# A helical minibinder for a plant TIR domain

This site on a rosid TIR domain-containing protein poses a mixed chemical problem. Nonpolar side chains from its helices and strands lie beside charged groups and a largely polar loop bearing a tryptophan. A partner must cover greasy surface while compensating any polar group it removes from water.

Target sequence: MSCSTSQKKYDVFISFRGEDMRETFTSHLHYVLYKQNIITYIDDNLIKGDEIGSALSQAIQDSRISLIIFSKNYATSKWCLNELLKILECRKFHGQVVIPVFYNIDPSDLRKQTGSYGEAFAKYEREVMNNNESFANTVSQWRIALAEVANIPGWDSQSRTHK

Starting binder, 88 residues: EDEDEDRDERRRRRRRRRDRELYNRVLKILAMFDLAEYLKKRKKDKDDDKDDEEEVREVREKFERKFRRLADRHGMSLYEIFREIARE

Structure prediction before any mutation:
């Protein structure tokens, strides 16, 4: 299902790693968006599995902006990485606006898959070696997506507060 | 040129303007969160920062005065204060 020209249900969709961000930046950001009458879908995926469902995919498609909060452990979640794939699909095929937020994370770590992102992908590559060639294609898609999103003009949150 | 083509172009222009305004509003909100964290961190780490001390102090004082005025007047959460600052 493509992003239609019909009225969008949400102004902003927020993709984030709940382990890193639930009780801090993301909950506060959601509240401010709400107070500003910005209709927001926030994906609270702390206990969900690896796959995104049709309802989540539809919420992404029905949003004017996807706001992606990249944090230390974002890439350790297959769910988050699959959300990223869907968001970039909507950007490419339906013109959805994407705002990456690099929260205490250097965009080069996404681009080059280094640091905590490198550690996450080292684990995925071991899973590939152990028995799953179809997973190899998925891991390759995730790497390409991270490199692509790192080049989208975004918001480098914590680096502006570093001295 | 007929009225349907003109109506479609006006509709596209309104959509583009609305999307741009939403984008700018989101960026302003993100900037406000960065500023709030900056002010909190500077208040905790002020003794370790020796670069451009006069400029830093001036910026901090300006934002602290604005936040304090808004917080006192409205009983507002930090979020509502940032909404007021973003209007400027």
């Amino acid at each position: 299902m493509s992003c239609s020209t019909s009225q969008k249900k949400y102004d902003v969709f927020i993709s984030f790693r709940g382990e890193d961000m639930r009780e801090t930046f993301t909950s506060h950001l959601h509240y401010v968006l709400y107070k500003q009458n910005i209709i927001t879908y926030i994906d609270d995926n702390l206990i969900k599995g690896d796959e995104i469902g049709s309802a989540l995919s539809q919420a992404i498609q029905d949003s004017r902006i996807s706001l992606i909060i990249f944090s230390k452990n974002y890439a350790t979640s297959k769910w988050c990485l699959n959300e990223l794939l869907k968001i970039l699909e909507c950007r490419k095929f339906h013109g959805q606006v994407v705002i990456p937020v690099f929260y205490n994370i250097d965009p080069s770590d996404l681009r080059k898959q280094t640091g905590s992102y490198g550690e996450a992908f080292a684990k995925y590559e071991r899973e590939v070696m152990n028995n799953n060639e179809s997973f190899a294609n998925t891991v390759s898609q995730w790497r390409i997506a991270l490199a692509e999103v790192a080049n989208i003009p975004g918001w480098d949150s914590q680096s502006r507060t570093h001295k | 040129e007929d009225e349907d083509e003109d109506r479609d172009e006006r509709r596209r222009r309104r959509r583009r303007r609305r999307d741009r305004e939403l984008y700018n509003r989101v960026l302003k909100i993100l900037a406000m969160f960065d500023l709030a964290e900056y002010l909190k961190k500077r208040k905790k780490d002020k003794d370790d920062d020796k670069d451009d001390e006069e400029e830093v102090r001036e910026v901090r004082e300006k934002f602290e005065r604005k936040f304090r005025r808004l917080a006192d007047r409205h009983g507002m959460s930090l979020y509502e204060i940032f909404r007021e600052i973003a209007r400027e």

All structures here are modelled, and each swap's effect is judged from the computed interface rather than measured. Each variant is built on the best design so far and compared with it. Residues belong to the binder unless assigned to the target.

1. The first variant combines D19N, I29S, F33Y and R83Y. D19 forms a salt bridge with target R64, I29 and F33 cover a helical patch around target V32, and R83 has no lasting contact. The variant is expected to be a weaker binder. No reliable pose emerges, but lost charge pairing and added polarity on the patch are plausible causes.

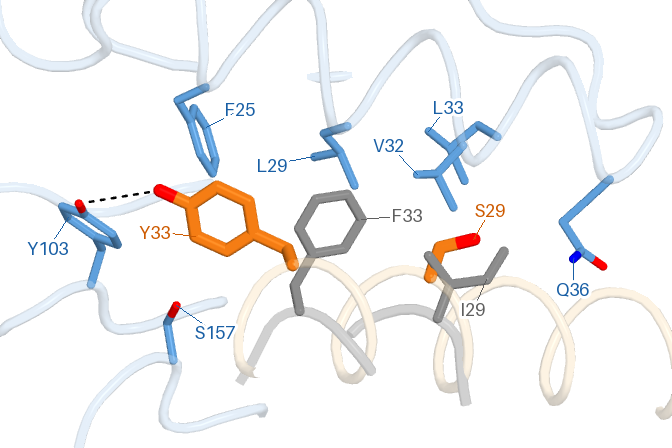
F33Y and I29S near target F25, V32 and Q36, with old side chains gray, new ones orange and target residues blue. These views use one predicted model apiece and draw its polar contacts as dashes; the text counts only contacts that most of the models share.

2. F33V, E37D and R83L alter the ring lying against target F25, H28, L29 and V32, a hydrogen bond to target Y103, and a position outside the interface. A stronger binder is expected, and all three swaps carry forward. V33 and D37 keep their predecessors' partners, while I29 gains target L33 and L30 gains target F25. Shorter side chains may let the helix settle closer.

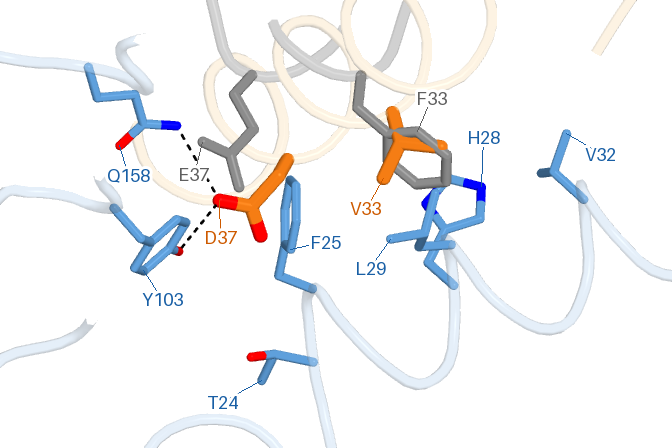
F33V and E37D beside target F25, H28, V32 and Y103.

3. R11E, R15S and Y38L replace peripheral residues, of which only R15 brushes the target, at S4. Expected binding is about the same, so the swaps are set aside. S15 grazes target R64 and the others remain unengaged, which probably explains the indifference.

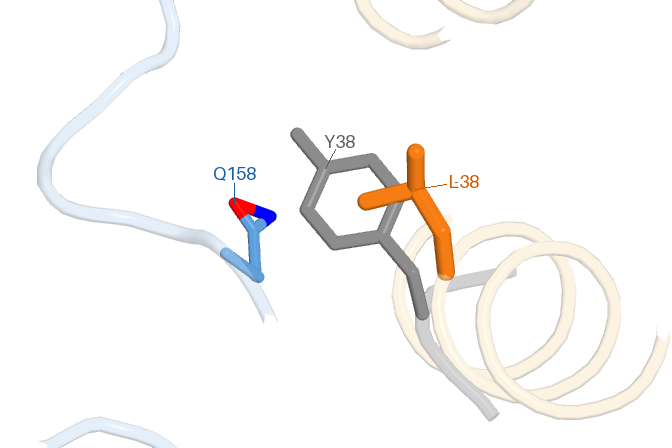
Y38L near target Q158.

4. R18Q, V26L and Y38V come together. R18 sits near the like charge of target R64, V26 touches target L67 and I99, and Y38 is free. This is expected to be a comparable binder and is not kept. In a shifted pose, Q18 makes a backbone hydrogen bond to target R64 and L26 meets target V12, I65 and I99. Lost contacts with target Q36 and S157 may offset these gains.

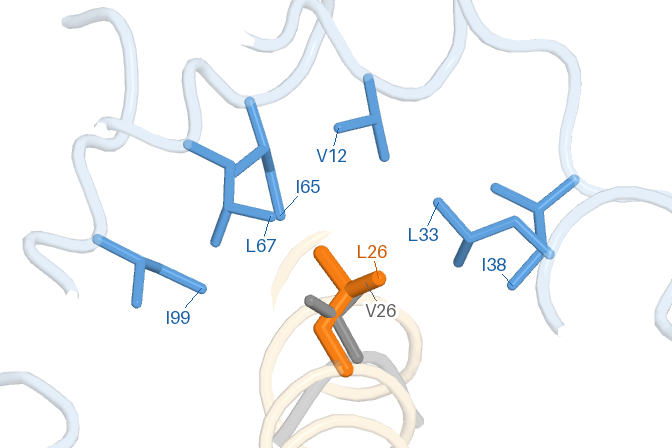
V26L among target V12, I65, L67 and I99.

5. Y23H, I29T and L30E accompany the peripheral Y38F. Y23 rests on target V97 and I99, I29 on the helical patch, and L30 among target F25, L29, L67, V101 and W155. The expectation is a much weaker binder, with no dependable pose. Burying a carboxylate in the nonpolar surroundings of position 30 is a likely cause, though it is not isolated.

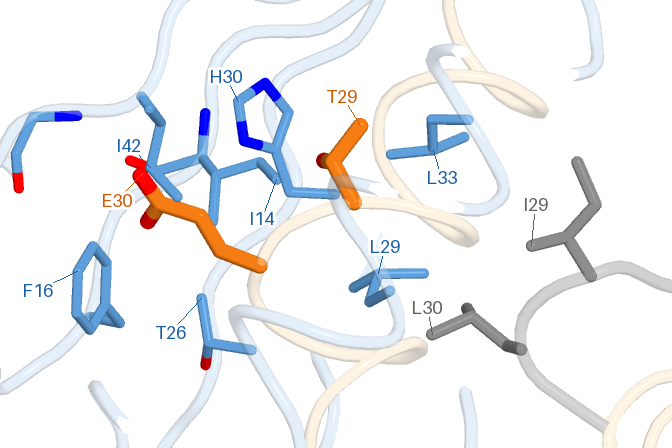
L30E and I29T, with the variant laid onto the earlier design's pose, near target F16, L29 and L33.

6. Y23A, V26A and K41R trim two side chains lying on the target's strands around I99 and replace a hydrogen-bond donor to target Y103. Predicted strength holds roughly level, and the best design so far stands. The pose shifts and all three new residues touch only lightly, suggesting that the old contacts are dispensable.

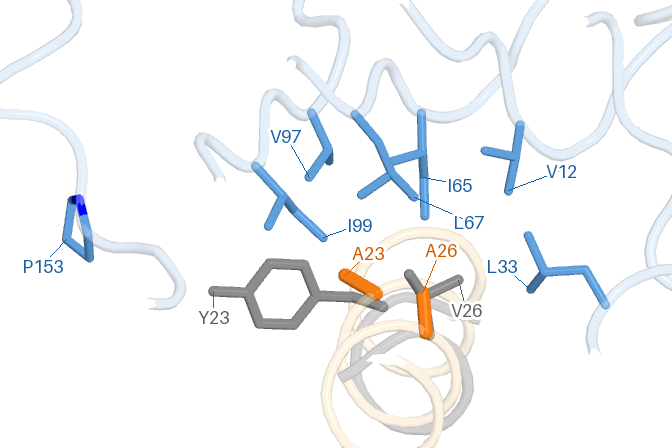
Y23A and V26A facing target I65, L67, V97 and I99.

7. R18W, V26F, A31L and K62S change residues next to target R64, L67/I99, W155 and Q158, respectively. This variant is expected to be a far weaker binder. It cannot be placed with confidence, so crowding by the larger side chains at 26 and 31 is only a conjecture.

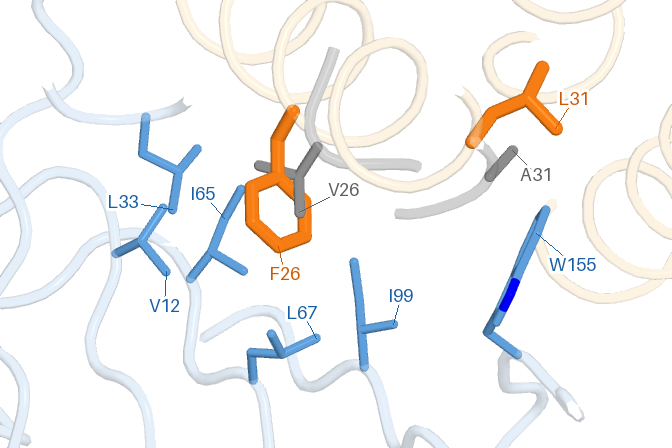
V26F and A31L near target L67, I99 and W155.

8. The swaps are R18S, R25K and L27V. R18 neighbours target R64, R25 hydrogen-bonds to the backbone of target Q36, and L27 touches target I99. A binder of similar strength is expected, and nothing is adopted. K25 preserves the backbone bond, S18 hydrogen-bonds to target R64 and V27 makes looser contact, apparently an even trade.

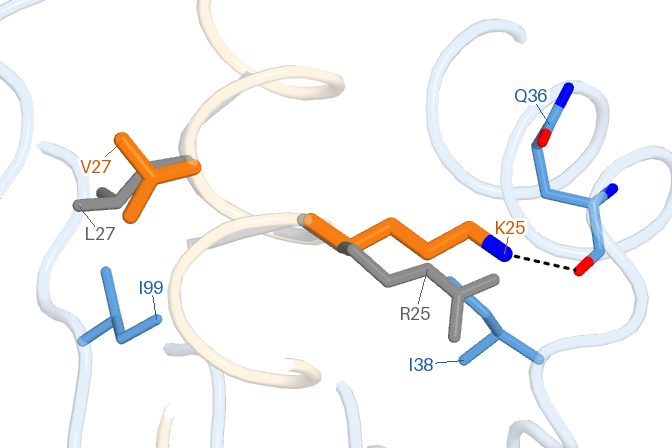
R25K and L27V beside target Q36, I38 and I99.

9. Y23E, K41N and L70Y replace contacts with target V97/I99, Y103 and W155, respectively. Expected to be neither stronger nor weaker, the variant is passed over. E23 still reaches target V97, while N41 and Y70 disengage. The pose shifts, and a new salt bridge from D34 to target R160 may compensate.

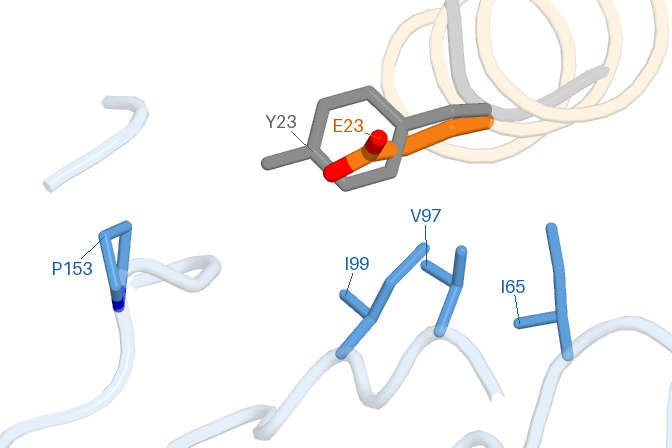
Y23E near target V97 and I99.

10. D34S and K66Q join the outlying K44E. D34 hydrogen-bonds to target W155 and S157, and K66, on the second helix, meets target W155 and the backbone of target D156. The result is expected to be a stronger binder and becomes the best design so far. S34 keeps the tryptophan bond, Q66 adds packing against target D156, and F63 gains target S157 and S159. Smaller or neutral side chains may help this loop nestle against the binder.

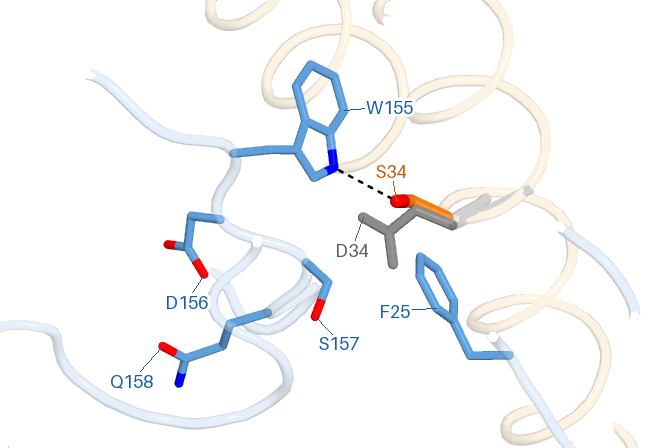
D34S beside target W155, D156 and S157.

11. F63E, R69E, L70Y and R73K all lie on the second helix. F63 covers target W155, S157 and S159, R69 skims target G154, and L70 and R73 meet target P153. A weaker binder is expected. The pose shifts, none of the new residues holds a contact, and Q66 releases the loop. Since variant 9 tolerates L70Y, losing the F63 ring is a reasonable suspect.

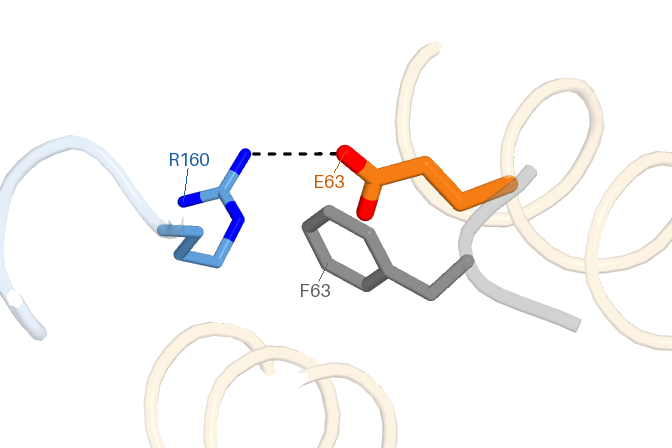
F63E near target R160, with the old binder laid onto the new pose.

12. L27G, L30Q and E58F are combined. L30 lies against target L29, V101 and W155, whereas L27 and E58 make only glancing contacts. The variant is expected to be a much weaker binder and has no trustworthy pose. Polarity at 30 is again implicated, although glycine may also destabilize the helix.

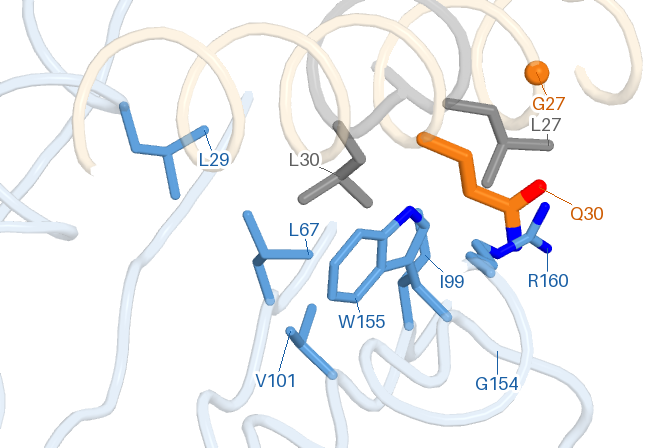
L30Q and L27G among target L29, I99, V101 and W155.

13. Y38F, K41Q and K62R change an unengaged ring, a donor to target Y103 and a lysine grazing target S159. Expected affinity hardly moves, leaving the best design so far in place. F38 stays free and Q41 and R62 merely brush the target, so little seems to depend on the lost bond.

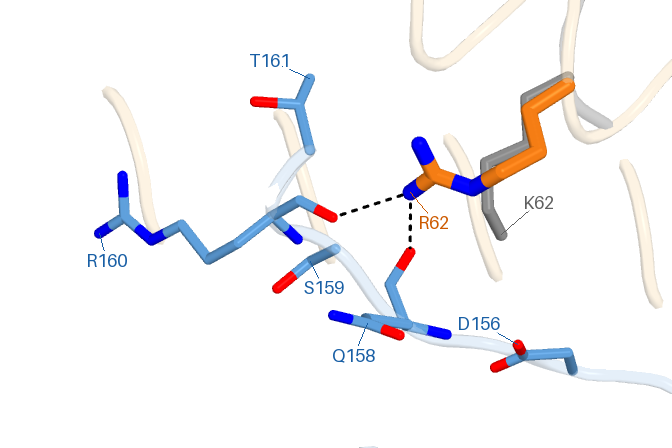
K62R near target Q158, S159 and R160.

14. L22Q, K62F and Q66S span both contacting helices. L22 sits among target D11, I38, R64 and I65, K62 skims the loop, and Q66 holds target W155 and D156. A far weaker binder is expected. It docks differently, with Q22 on target V97 and both F62 and S66 detached. Losing a nonpolar anchor, the hold on the loop, or both could explain this.

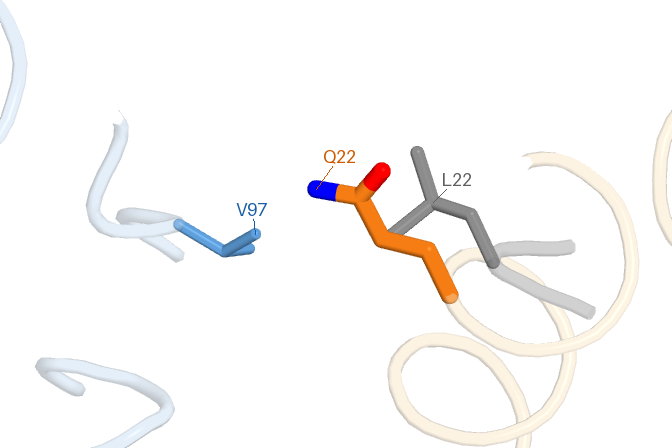
L22Q near target V97, with the old binder laid onto the new pose.

15. L30M, K41Q and L70V alter two leucines touching target W155, plus the donor to target Y103. This combination is expected to be a much weaker binder. M30 exchanges target V101 for target L67, while Q41 and V70 make only faint contact. Variant 13 tolerates K41Q, pointing to poorer shape matching at 30, 70 or both.

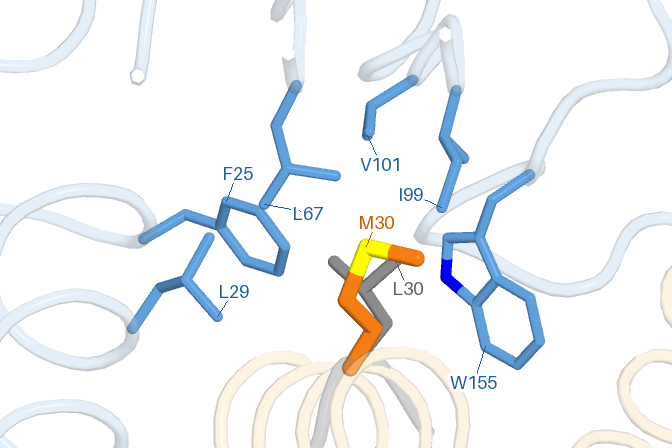
L30M among target L29, L67, V101 and W155.

16. Y38F, R42L and E54R replace residues with no persistent target partner. The variant is expected to bind about as well and is not carried forward. Only F38 gains a contact, with target S159, apparently too marginal to matter.

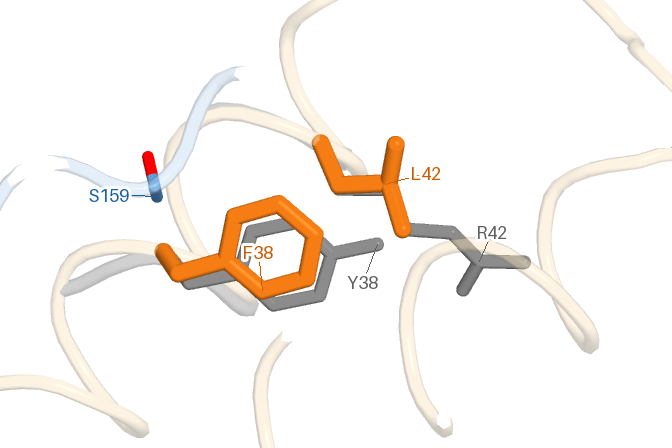
Y38F and R42L near target S159.

17. N24A, A31V, M32K and K62E are made together. N24 is free, A31 touches target W155, and M32 and K62 graze target V32 and S159, respectively. The expectation is a stronger binder, and all four swaps are kept. E62 rests against target S159 and hydrogen-bonds to target T161, while V31 offers the tryptophan a larger nonpolar group. Either could contribute, but neither is tested alone.

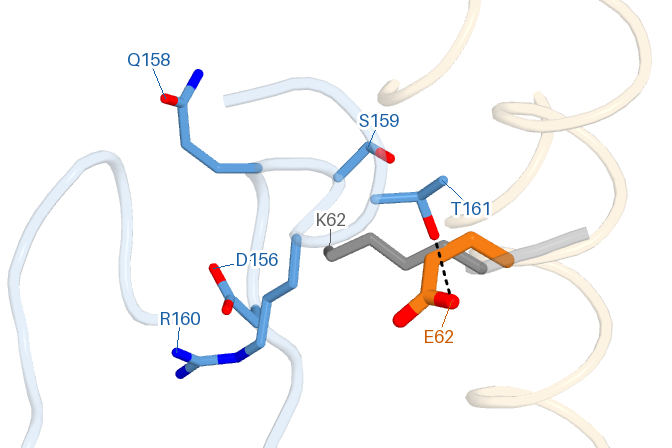
K62E beside target S159, R160 and T161.

18. D19K, L27Q, I29V and R73A affect the salt bridge to target R64, a light touch on target I99 and W155, the helical patch, and packing against target P153. A much weaker binder is expected. K19 turns to target G95 and V97, V29 loses target Q36, and Q27 and A73 are out of contact. Charge reversal probably compounds the thinner packing.

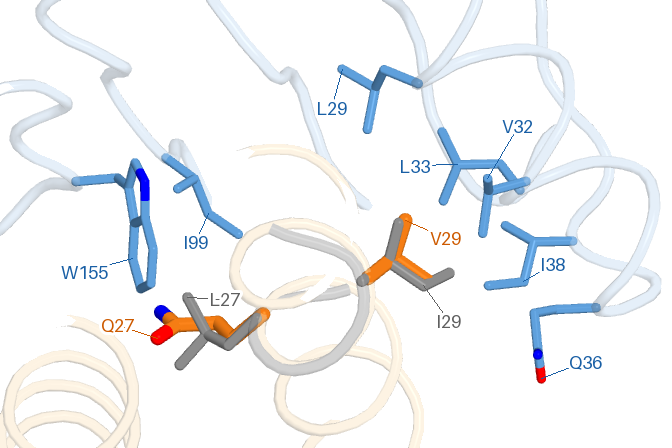
I29V and L27Q near target V32, L33, Q36 and I99.

The best design overall is variant 17, which also inherits the swaps of variants 2 and 10. It has a confidently modelled interface and is expected to be a much stronger binder than the start.

Final sequence: EDEDEDRDERRRRRRRRRDRELYARVLKILVKVSLADYLKKRKEDKDDDKDDEEEVREVREEFERQFRRLADRHGMSLYEIFLEIARE

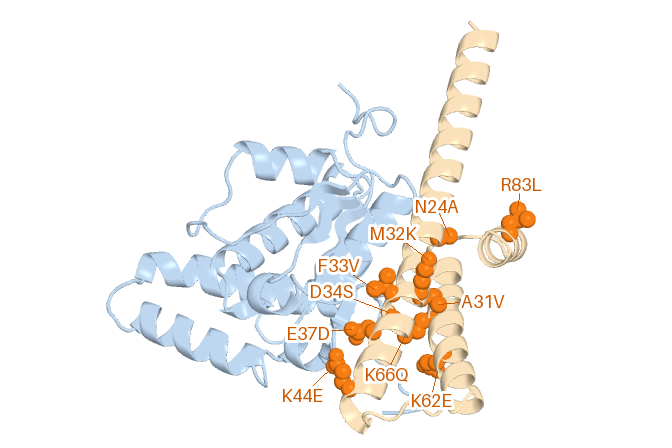
The final complex, with the target pale blue, the binder pale orange and side chains that differ from the start as orange spheres.

The predictions favor a nonpolar stripe on the first helix: leucine at 22 beside target I38 and I65, isoleucine at 29 and a compact valine at 33 on the helical patch, and leucine at 30 between target L29 and W155. Polar partners flank it, with D19 pairing with target R64 and the short S34 and D37 bonding to target W155 and Y103. On the second helix, they favor F63 and L70 against the tryptophan loop, with E62 and Q66 supplying hydrogen bonds.

Because the swaps come in groups, these individual preferences are inferences. Positions 23, 38 and 41 appear permissive, and 26 accepts alanine through leucine. The predictions argue against polar residues at 22, 29 or 30, loss of the acid at 19, combined bulk at 26 and 31, and stripping the second helix of its loop contacts.